Interviewer: The target is a translation elongation factor EFTu/EF1A C-terminal domain-containing protein from Xanthomonadaceae, possibly just one domain of it: MNPDVAIEVRFKTPDEGGRTKSIKAQTYSCPMLIDEEGYDCRLLLKGDEILLGERYVIDVKFMNADLVLPKLFVDKAISLWEGKIIATGRILRIYS

The starting binder is a nanobody, numbered sequentially rather than by an antibody scheme: QVQLVESGGGVVQPGRSLRLSCAASGSISGLIEIGWYRQAPGKQRELVASIISYSGETNYADSVKGRFTISRDNSKNTMYLQMNSLKPEDTAVYYCYAFAKLYPNDPGSIYKLYWGQGTQVTVSS

Backbone model:
């Protein structure tokens, strides 16, 4: 799977209102919030465990990349949404 | 374009109650969830309470469980936050929000996060 961007991101801890469990999976799907719009994306975790409260660089694939990429630039603030904001970060790299 | 308008904020003493309202300008097509965030000065917005539209399931921040109750009246497109046993730590601007699928009948998964303008709640003696 060819990623569209890399993000630098931190998942909130439970005390901060984030997820209650870490994530260990090949991929993790959720909307990414860019300004006030959400776009379905897939985080390519490659089976790594993502601990809450830690910072990671994660490759991301968008379902609708053509709609999203024009809105992005390096350092653009982003959030991840799973019924609430569960992570915050920035665009680190755009692979086009 | 839906607008959300909060009301019911104010200044109250600790231990008192307030009820916030959030009125939507119309039905929100594709609604997934609605709820309340709050933001104290110098802090990030934090989720206070939410309702999942499809199931009616509610969620609360640990700091407000047992004191705050979220509810809605679909016939009035209005959501409420009953805030009991208020503490100084509850002082914040309270924002209602709605999260919806932007084009529920079209392909693609594009979402809109609607915010109200906020209502101030101040808890002090």
């Amino acid at each position: 799977m060819n990623p569209d961007v890399a993000i630098e991101v931190r998942f909130k801890t439970p005390d901060e209102g984030g997820r209650t469990k870490s994530i260990k999976a090949q991929t993790y799907s959720c909307p990414m919030l860019i300004d006030e719009e959400g776009y379905d994306c897939r985080l390519l975790l490659k089976g790594d465990e993502i601990l809450l409260g830690e910072r990671y660089v994660i490759d991301v694939k968008f379902m609708n990349a053509d709609l999203v990429l024009p809105k992005l630039f390096v350092d653009k603030a982003i959030s991840l949404w799973e019924g609430k904001i569960i992570a915050t970060g920035r665009i680190l790299r755009i692979y086009s | 374009q839906v607008q959300l308008v909060e009301s019911g904020g104010g200044v109250v003493q600790p231990g008192r109650s307030l009820r916030l309202s959030c009125a939507a300008s119309g039905s929100i097509s594709g609604l997934i969830e609605i709820g309340w965030y709050r933001q104290a000065p110098g802090k990030q917005r934090e989720l206070v309470a939410s309702i999942i539209s499809y199931s009616g399931e509610t969620n609360y921040a640990d700091s407000v469980k047992g004191r705050f109750t979220i509810s809605r009246d679909n016939s009035k497109n209005t959501m409420y936050l009953q805030m009991n046993s208020l503490k100084p730590e509850d002082t914040a601007v309270y924002y209602c929000y709605a999260f919806a699928k932007l084009y529920p009948n079209d392909p693609g998964s594009i979402y809109k996060l609607y915010w109200g303008q906020g209502t101030q709640v101040t808890v002090s003696s």

Where does it sit?

Designer: Its CDR3 runs along the target's acidic stretch from E36 to D40, while CDR3 and framework side chains meet the target's W81 and the loop from G83 to I85. All structures and outcomes here are computed, by comparing predicted interfaces, and none is measured. Each variant is compared with the baseline, the best design so far.

Interviewer: What does Y111R in the binder's CDR3 do?

Designer: Predicted binding is reduced. Y111 lies against the target's P31, G38 and D40, hydrogen bonds to D40 and pairs its backbone with G38. With arginine, the model cannot place the binder reliably. A positive charge might seem to suit D40, but it apparently cannot substitute for the flat ring.

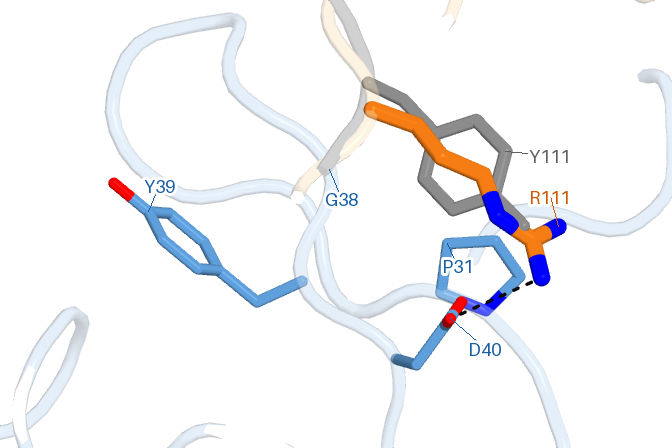
Y111R beside target P31, G38, Y39 and D40, with the old side chain gray, the new one orange and target residues blue. In every panel, a dashed line is a polar contact in that particular model; only those that persist from model to model count as bonds in the text.

Interviewer: And E33F/Y97L?

Designer: That variant ranks lower. The binder's E33, in CDR1, rests on target G83, and its Y97, in CDR3, on target W81. The binding mode becomes uncertain, and either replacement could be responsible.

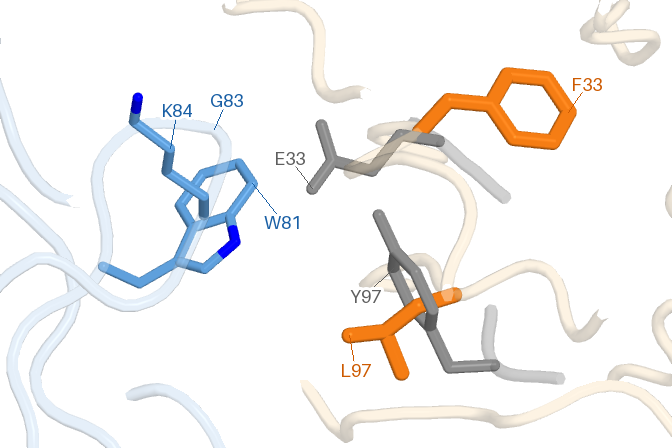
E33F/Y97L with target W81, G83 and K84.

Interviewer: How does Y111M fare?

Designer: It is disfavored by the calculation, and no dependable complex emerges. Methionine is hydrophobic but offers neither a ring for the target's P31 and G38 nor a hydroxyl for D40, so hydrophobicity alone seems insufficient.

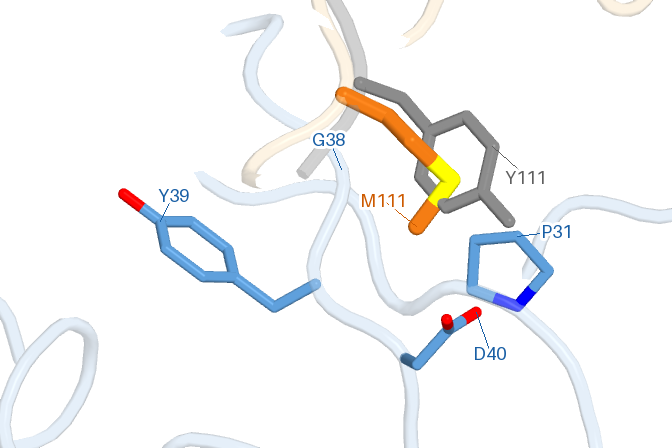
Y111M with target P31, G38, Y39 and D40.

Interviewer: What about Y97L/F99V?

Designer: Predicted affinity is lower. Both original CDR3 rings touch the target's W81, and F99 also reaches P31. Smaller aliphatic side chains may cover that patch poorly, although the variant's placement is too uncertain to show it.

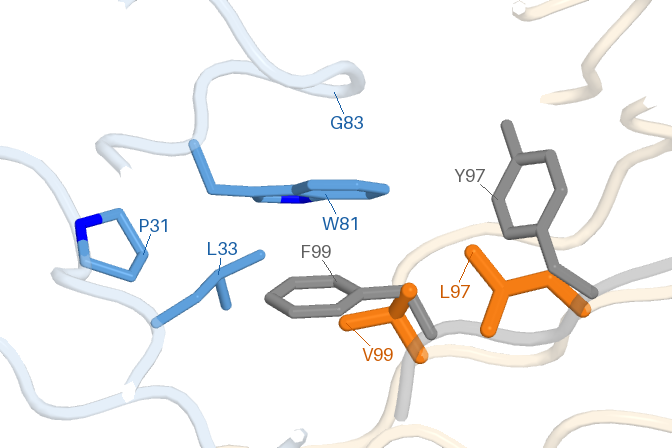
Y97L/F99V with target P31, L33, W81 and G83.

Interviewer: And F99L alone?

Designer: It ranks lower, with no settled position on the target. Leucine keeps the site nonpolar, so I infer that the target's P31 and W81 prefer phenylalanine's broad, flat face.

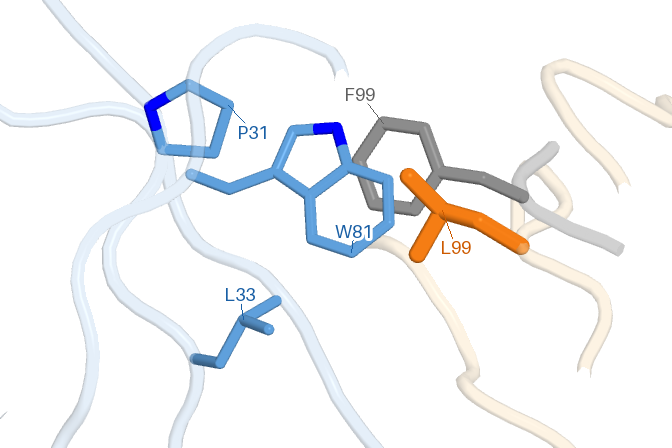
F99L with target P31, L33 and W81.

Interviewer: What happens with F99L/S109I?

Designer: Predicted binding is reduced. The binder's S109, in CDR3, touches and hydrogen bonds to target D40, and isoleucine puts nonpolar bulk beside that acid. The docking is unreliable, but it is with F99L alone too, so isoleucine's share is unknown.

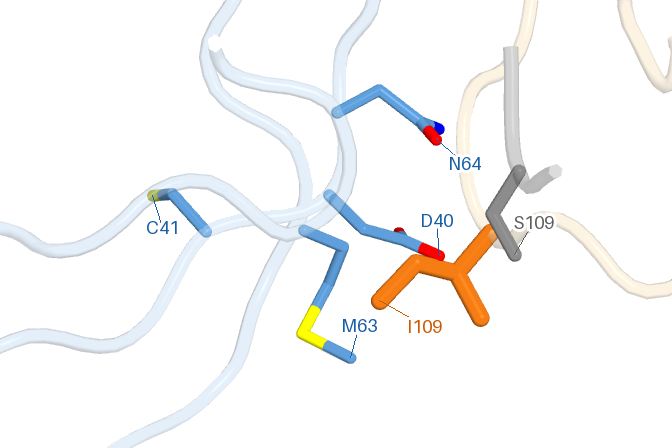
S109I, laid onto the earlier design's pose, with target D40, C41, M63 and N64.

Interviewer: How about S109D?

Designer: The calculation disfavors it and finds no convincing arrangement. Serine's hydrogen-bond partner is the target's D40, so aspartate would bring two negative charges together. Repulsion is a plausible cause.

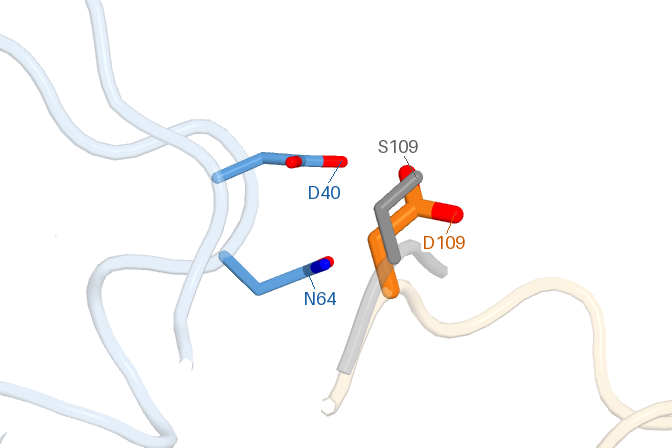
S109D with target D40 and N64.

Interviewer: What does E33K/L113E give?

Designer: Lower predicted affinity. The binder's L113, in CDR3, pairs its backbone with target E36 and rests its side chain on W81. Glutamate would put charge against that ring and near another acid. But the charge beside target G83 is reversed too, and the ill-defined complex cannot separate the effects.

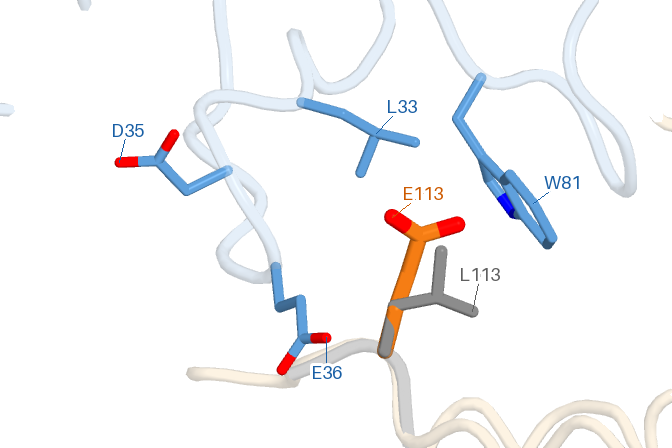
L113E, laid onto the earlier design's pose, with target L33, D35, E36 and W81.

Interviewer: And L113I?

Designer: It ranks lower, and the model loses confidence in the placement. Isoleucine is the same size as leucine but branches closer to the backbone, which may spoil the fit against the target's W81.

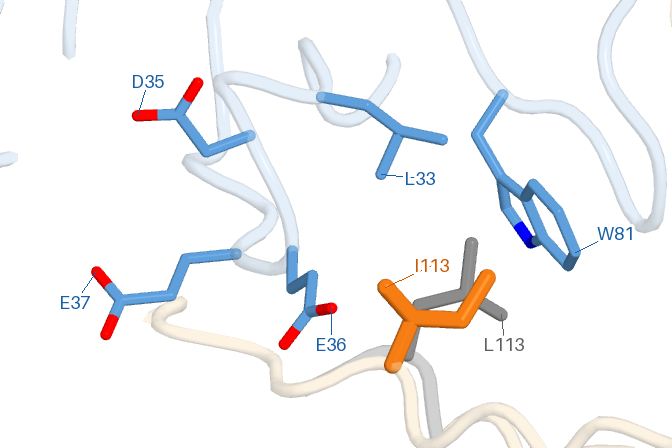
L113I with target L33, D35, E36, E37 and W81.

Interviewer: What about Y97W/Y111F?

Designer: The pair is disfavored by the calculation, with no trustworthy structure. Both positions stay aromatic, but one ring grows beside target W81 and the other loses the hydroxyl that can bond to D40. Either could matter.

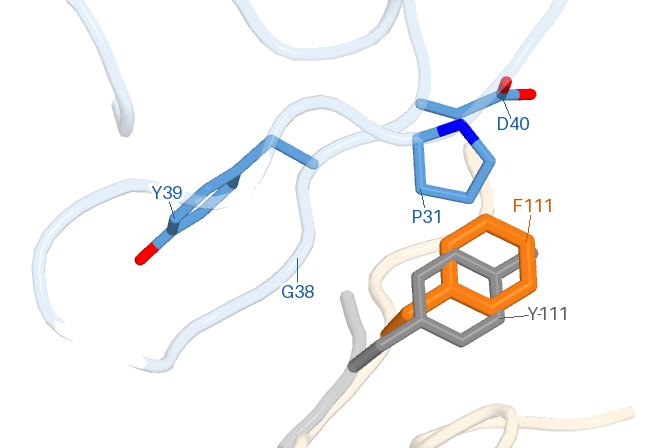
Y111F with target P31, G38, Y39 and D40.

Interviewer: How does G108T/I110F compare?

Designer: Predicted binding is reduced. In CDR3, G108 only grazes the target's N64, while I110 sits against Y39 and the helix residue L67. Both replacements add bulk, and losing glycine restricts the backbone. Crowding is possible, but the new contacts are unresolved.

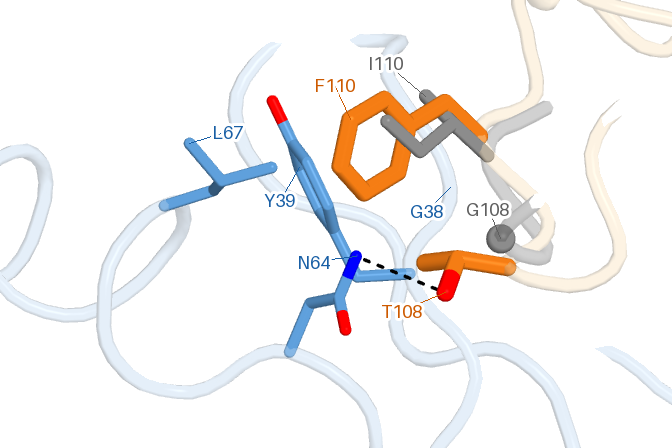
G108T/I110F with target G38, Y39, N64 and L67.

Interviewer: And L113W?

Designer: Predicted affinity is lower, and the binder's position is again unclear. A large ring may not fit where leucine meets the target's W81. Taken with isoleucine, this suggests that the site is sensitive to shape.

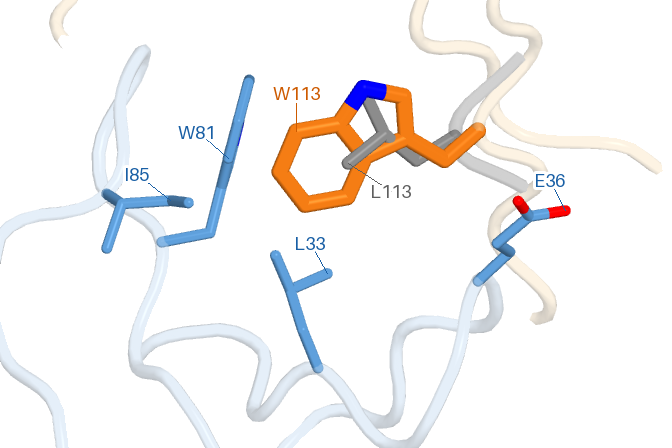
L113W, laid onto the earlier design's pose, with target L33, E36, W81 and I85.

Interviewer: What comes of E33P/Y97I?

Designer: It ranks lower, without a credible binding mode. Proline constrains the binder's backbone near target G83, and isoleucine removes a ring from W81. The two effects cannot be told apart.

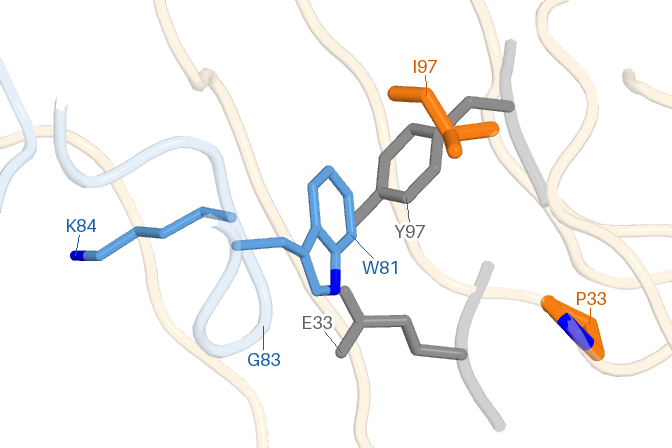
E33P/Y97I, laid onto the earlier design's pose, with target W81, G83 and K84.

Interviewer: How does F99M do?

Designer: The calculation disfavors it and leaves the docking in doubt. Flexible methionine, like branched leucine, seems unable to reproduce the ring's contact with the target's P31 and W81.

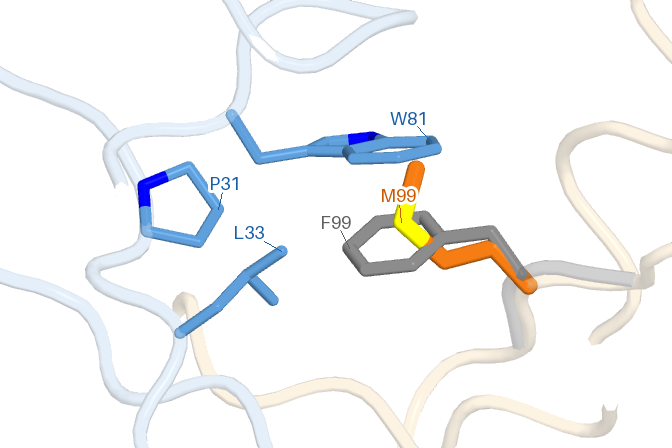
F99M, laid onto the earlier design's pose, with target P31, L33 and W81.

Interviewer: And I110V/K112R?

Designer: Predicted binding is reduced. Valine shortens the side chain facing target Y39 and L67, while arginine reshapes the CDR3 charge that forms a salt bridge with target E36. Both are conservative, yet no firm placement results, and the contacts don't say why.

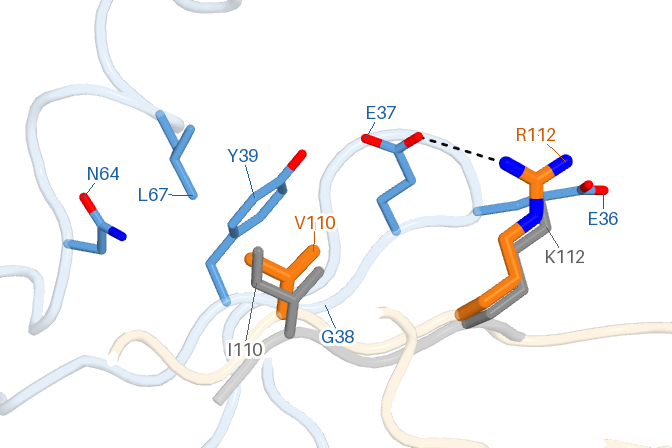
I110V/K112R with target E36, E37, G38, Y39, N64 and L67.

Interviewer: What about E33T/P107K?

Designer: It ranks far higher and becomes the baseline. The binder's T33 gives up glutamate's contact with target G83, and position 107 in CDR3 has no lasting contact as proline or lysine, so contacts don't explain the gain. Removing an acid and adding a base may suit this acidic site, or losing proline may free the loop. Neither replacement can take the credit alone.

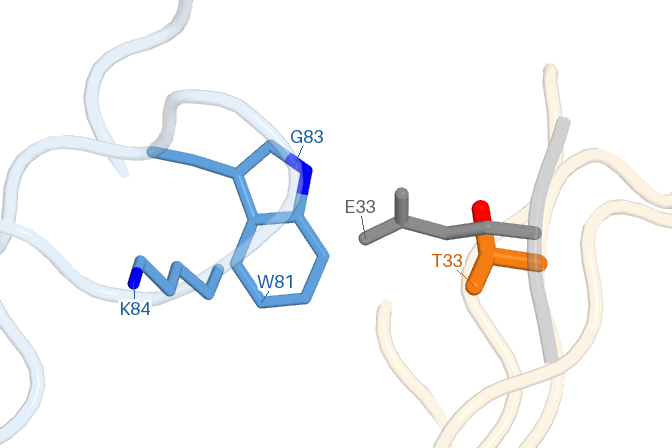
E33T with target W81, G83 and K84.

Interviewer: On that baseline, what does Y97L/Y111M do?

Designer: Predicted affinity is far lower, and the complex is no longer well defined. The binder loses one ring against target W81 and another against P31, G38 and D40. That agrees with Y111M alone, though leucine's contribution remains unknown.

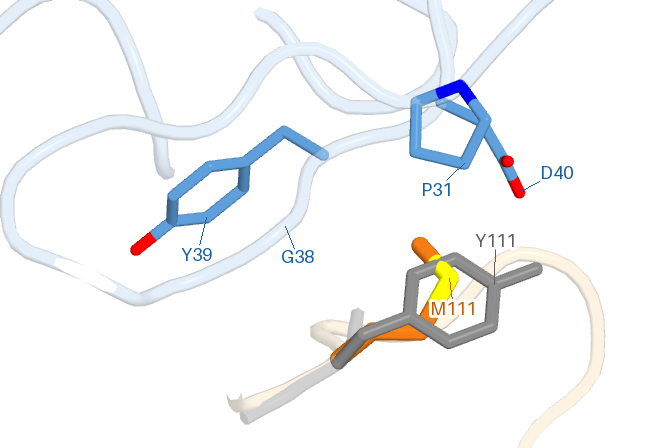
Y111M with target P31, G38, Y39 and D40.

Interviewer: And N105T/I110V?

Designer: Predicted binding is improved, and both replacements are carried forward. In CDR3, N105 has no persistent partner, whereas T105 touches and hydrogen bonds to the target's loop residue N64. V110 keeps isoleucine's contact with target Y39, and the binder's K107 now reaches M63. Meanwhile, S109 loses its backbone pairing with target D40, and K112 its salt bridge with E36. The new loop contacts may outweigh those losses, but threonine's effect is not isolated.

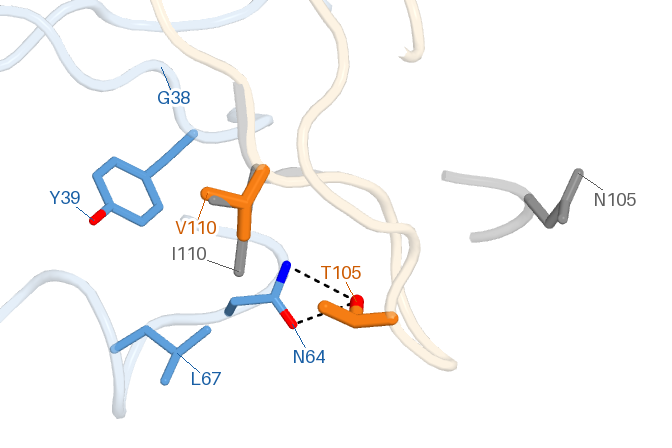
N105T/I110V with target G38, Y39, N64 and L67.

Interviewer: What does P104A do?

Designer: It is favored by the calculation and joins the baseline. Neither proline nor alanine at this CDR3 position holds a contact with the target. However, the backbone of the binder's G108 gains a hydrogen bond to target N64, and S109 regains its backbone pairing with D40. Removing proline's constraint probably lets the loop settle more closely.

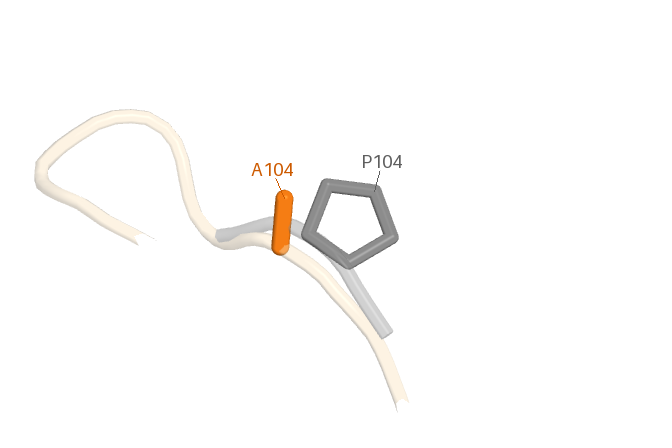
P104A, with no target residue close enough to be drawn.

Interviewer: Which design is best overall?

Designer: The one carrying E33T/P104A/N105T/P107K/I110V, which ranks far higher than the start and has a confidently predicted interface: QVQLVESGGGVVQPGRSLRLSCAASGSISGLITIGWYRQAPGKQRELVASIISYSGETNYADSVKGRFTISRDNSKNTMYLQMNSLKPEDTAVYYCYAFAKLYATDKGSVYKLYWGQGTQVTVSS

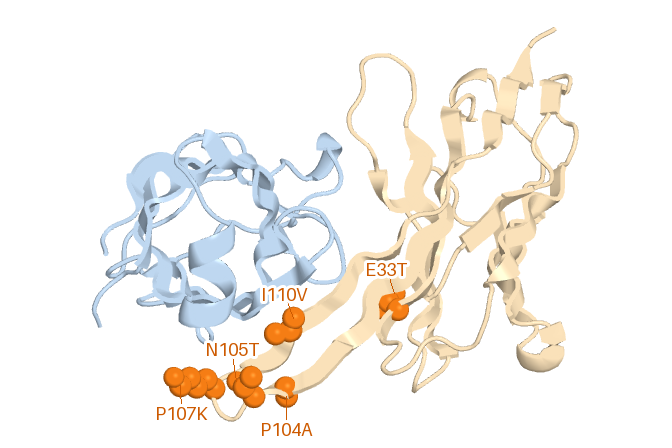
The final complex, with the target pale blue, the binder pale orange and side chains that differ from the start as orange spheres.

Interviewer: So what does this target want from a binder?

Designer: The predictions favor a CDR3 that pairs its backbone with the target's E36, G38 and D40, through binder positions 113, 111 and 109. They favor tyrosine at 111, offering a ring to target P31 and G38 and a hydrogen bond to D40, and phenylalanine at 99 and leucine at 113 against target W81. The binder's Y97 also rests on W81, though it is never replaced alone. In the framework, Y37 bonds to the backbone of target I85, L47 meets K84 and W115 meets E36; these go untested.

Around that core, the favored design has a small polar threonine at 105 for target N64, lysine at 107 against M63, valine at 110 against Y39 and lysine at 112 against E36. It also has threonine at 33 and alanine instead of proline at 104, a reminder that residues without target contacts can matter. Of the retained replacements, only P104A is assessed alone.

The predictions argue against nonaromatic side chains at 99 or 111, a differently branched or much larger one at 113, and an acid at 109 beside the target's D40.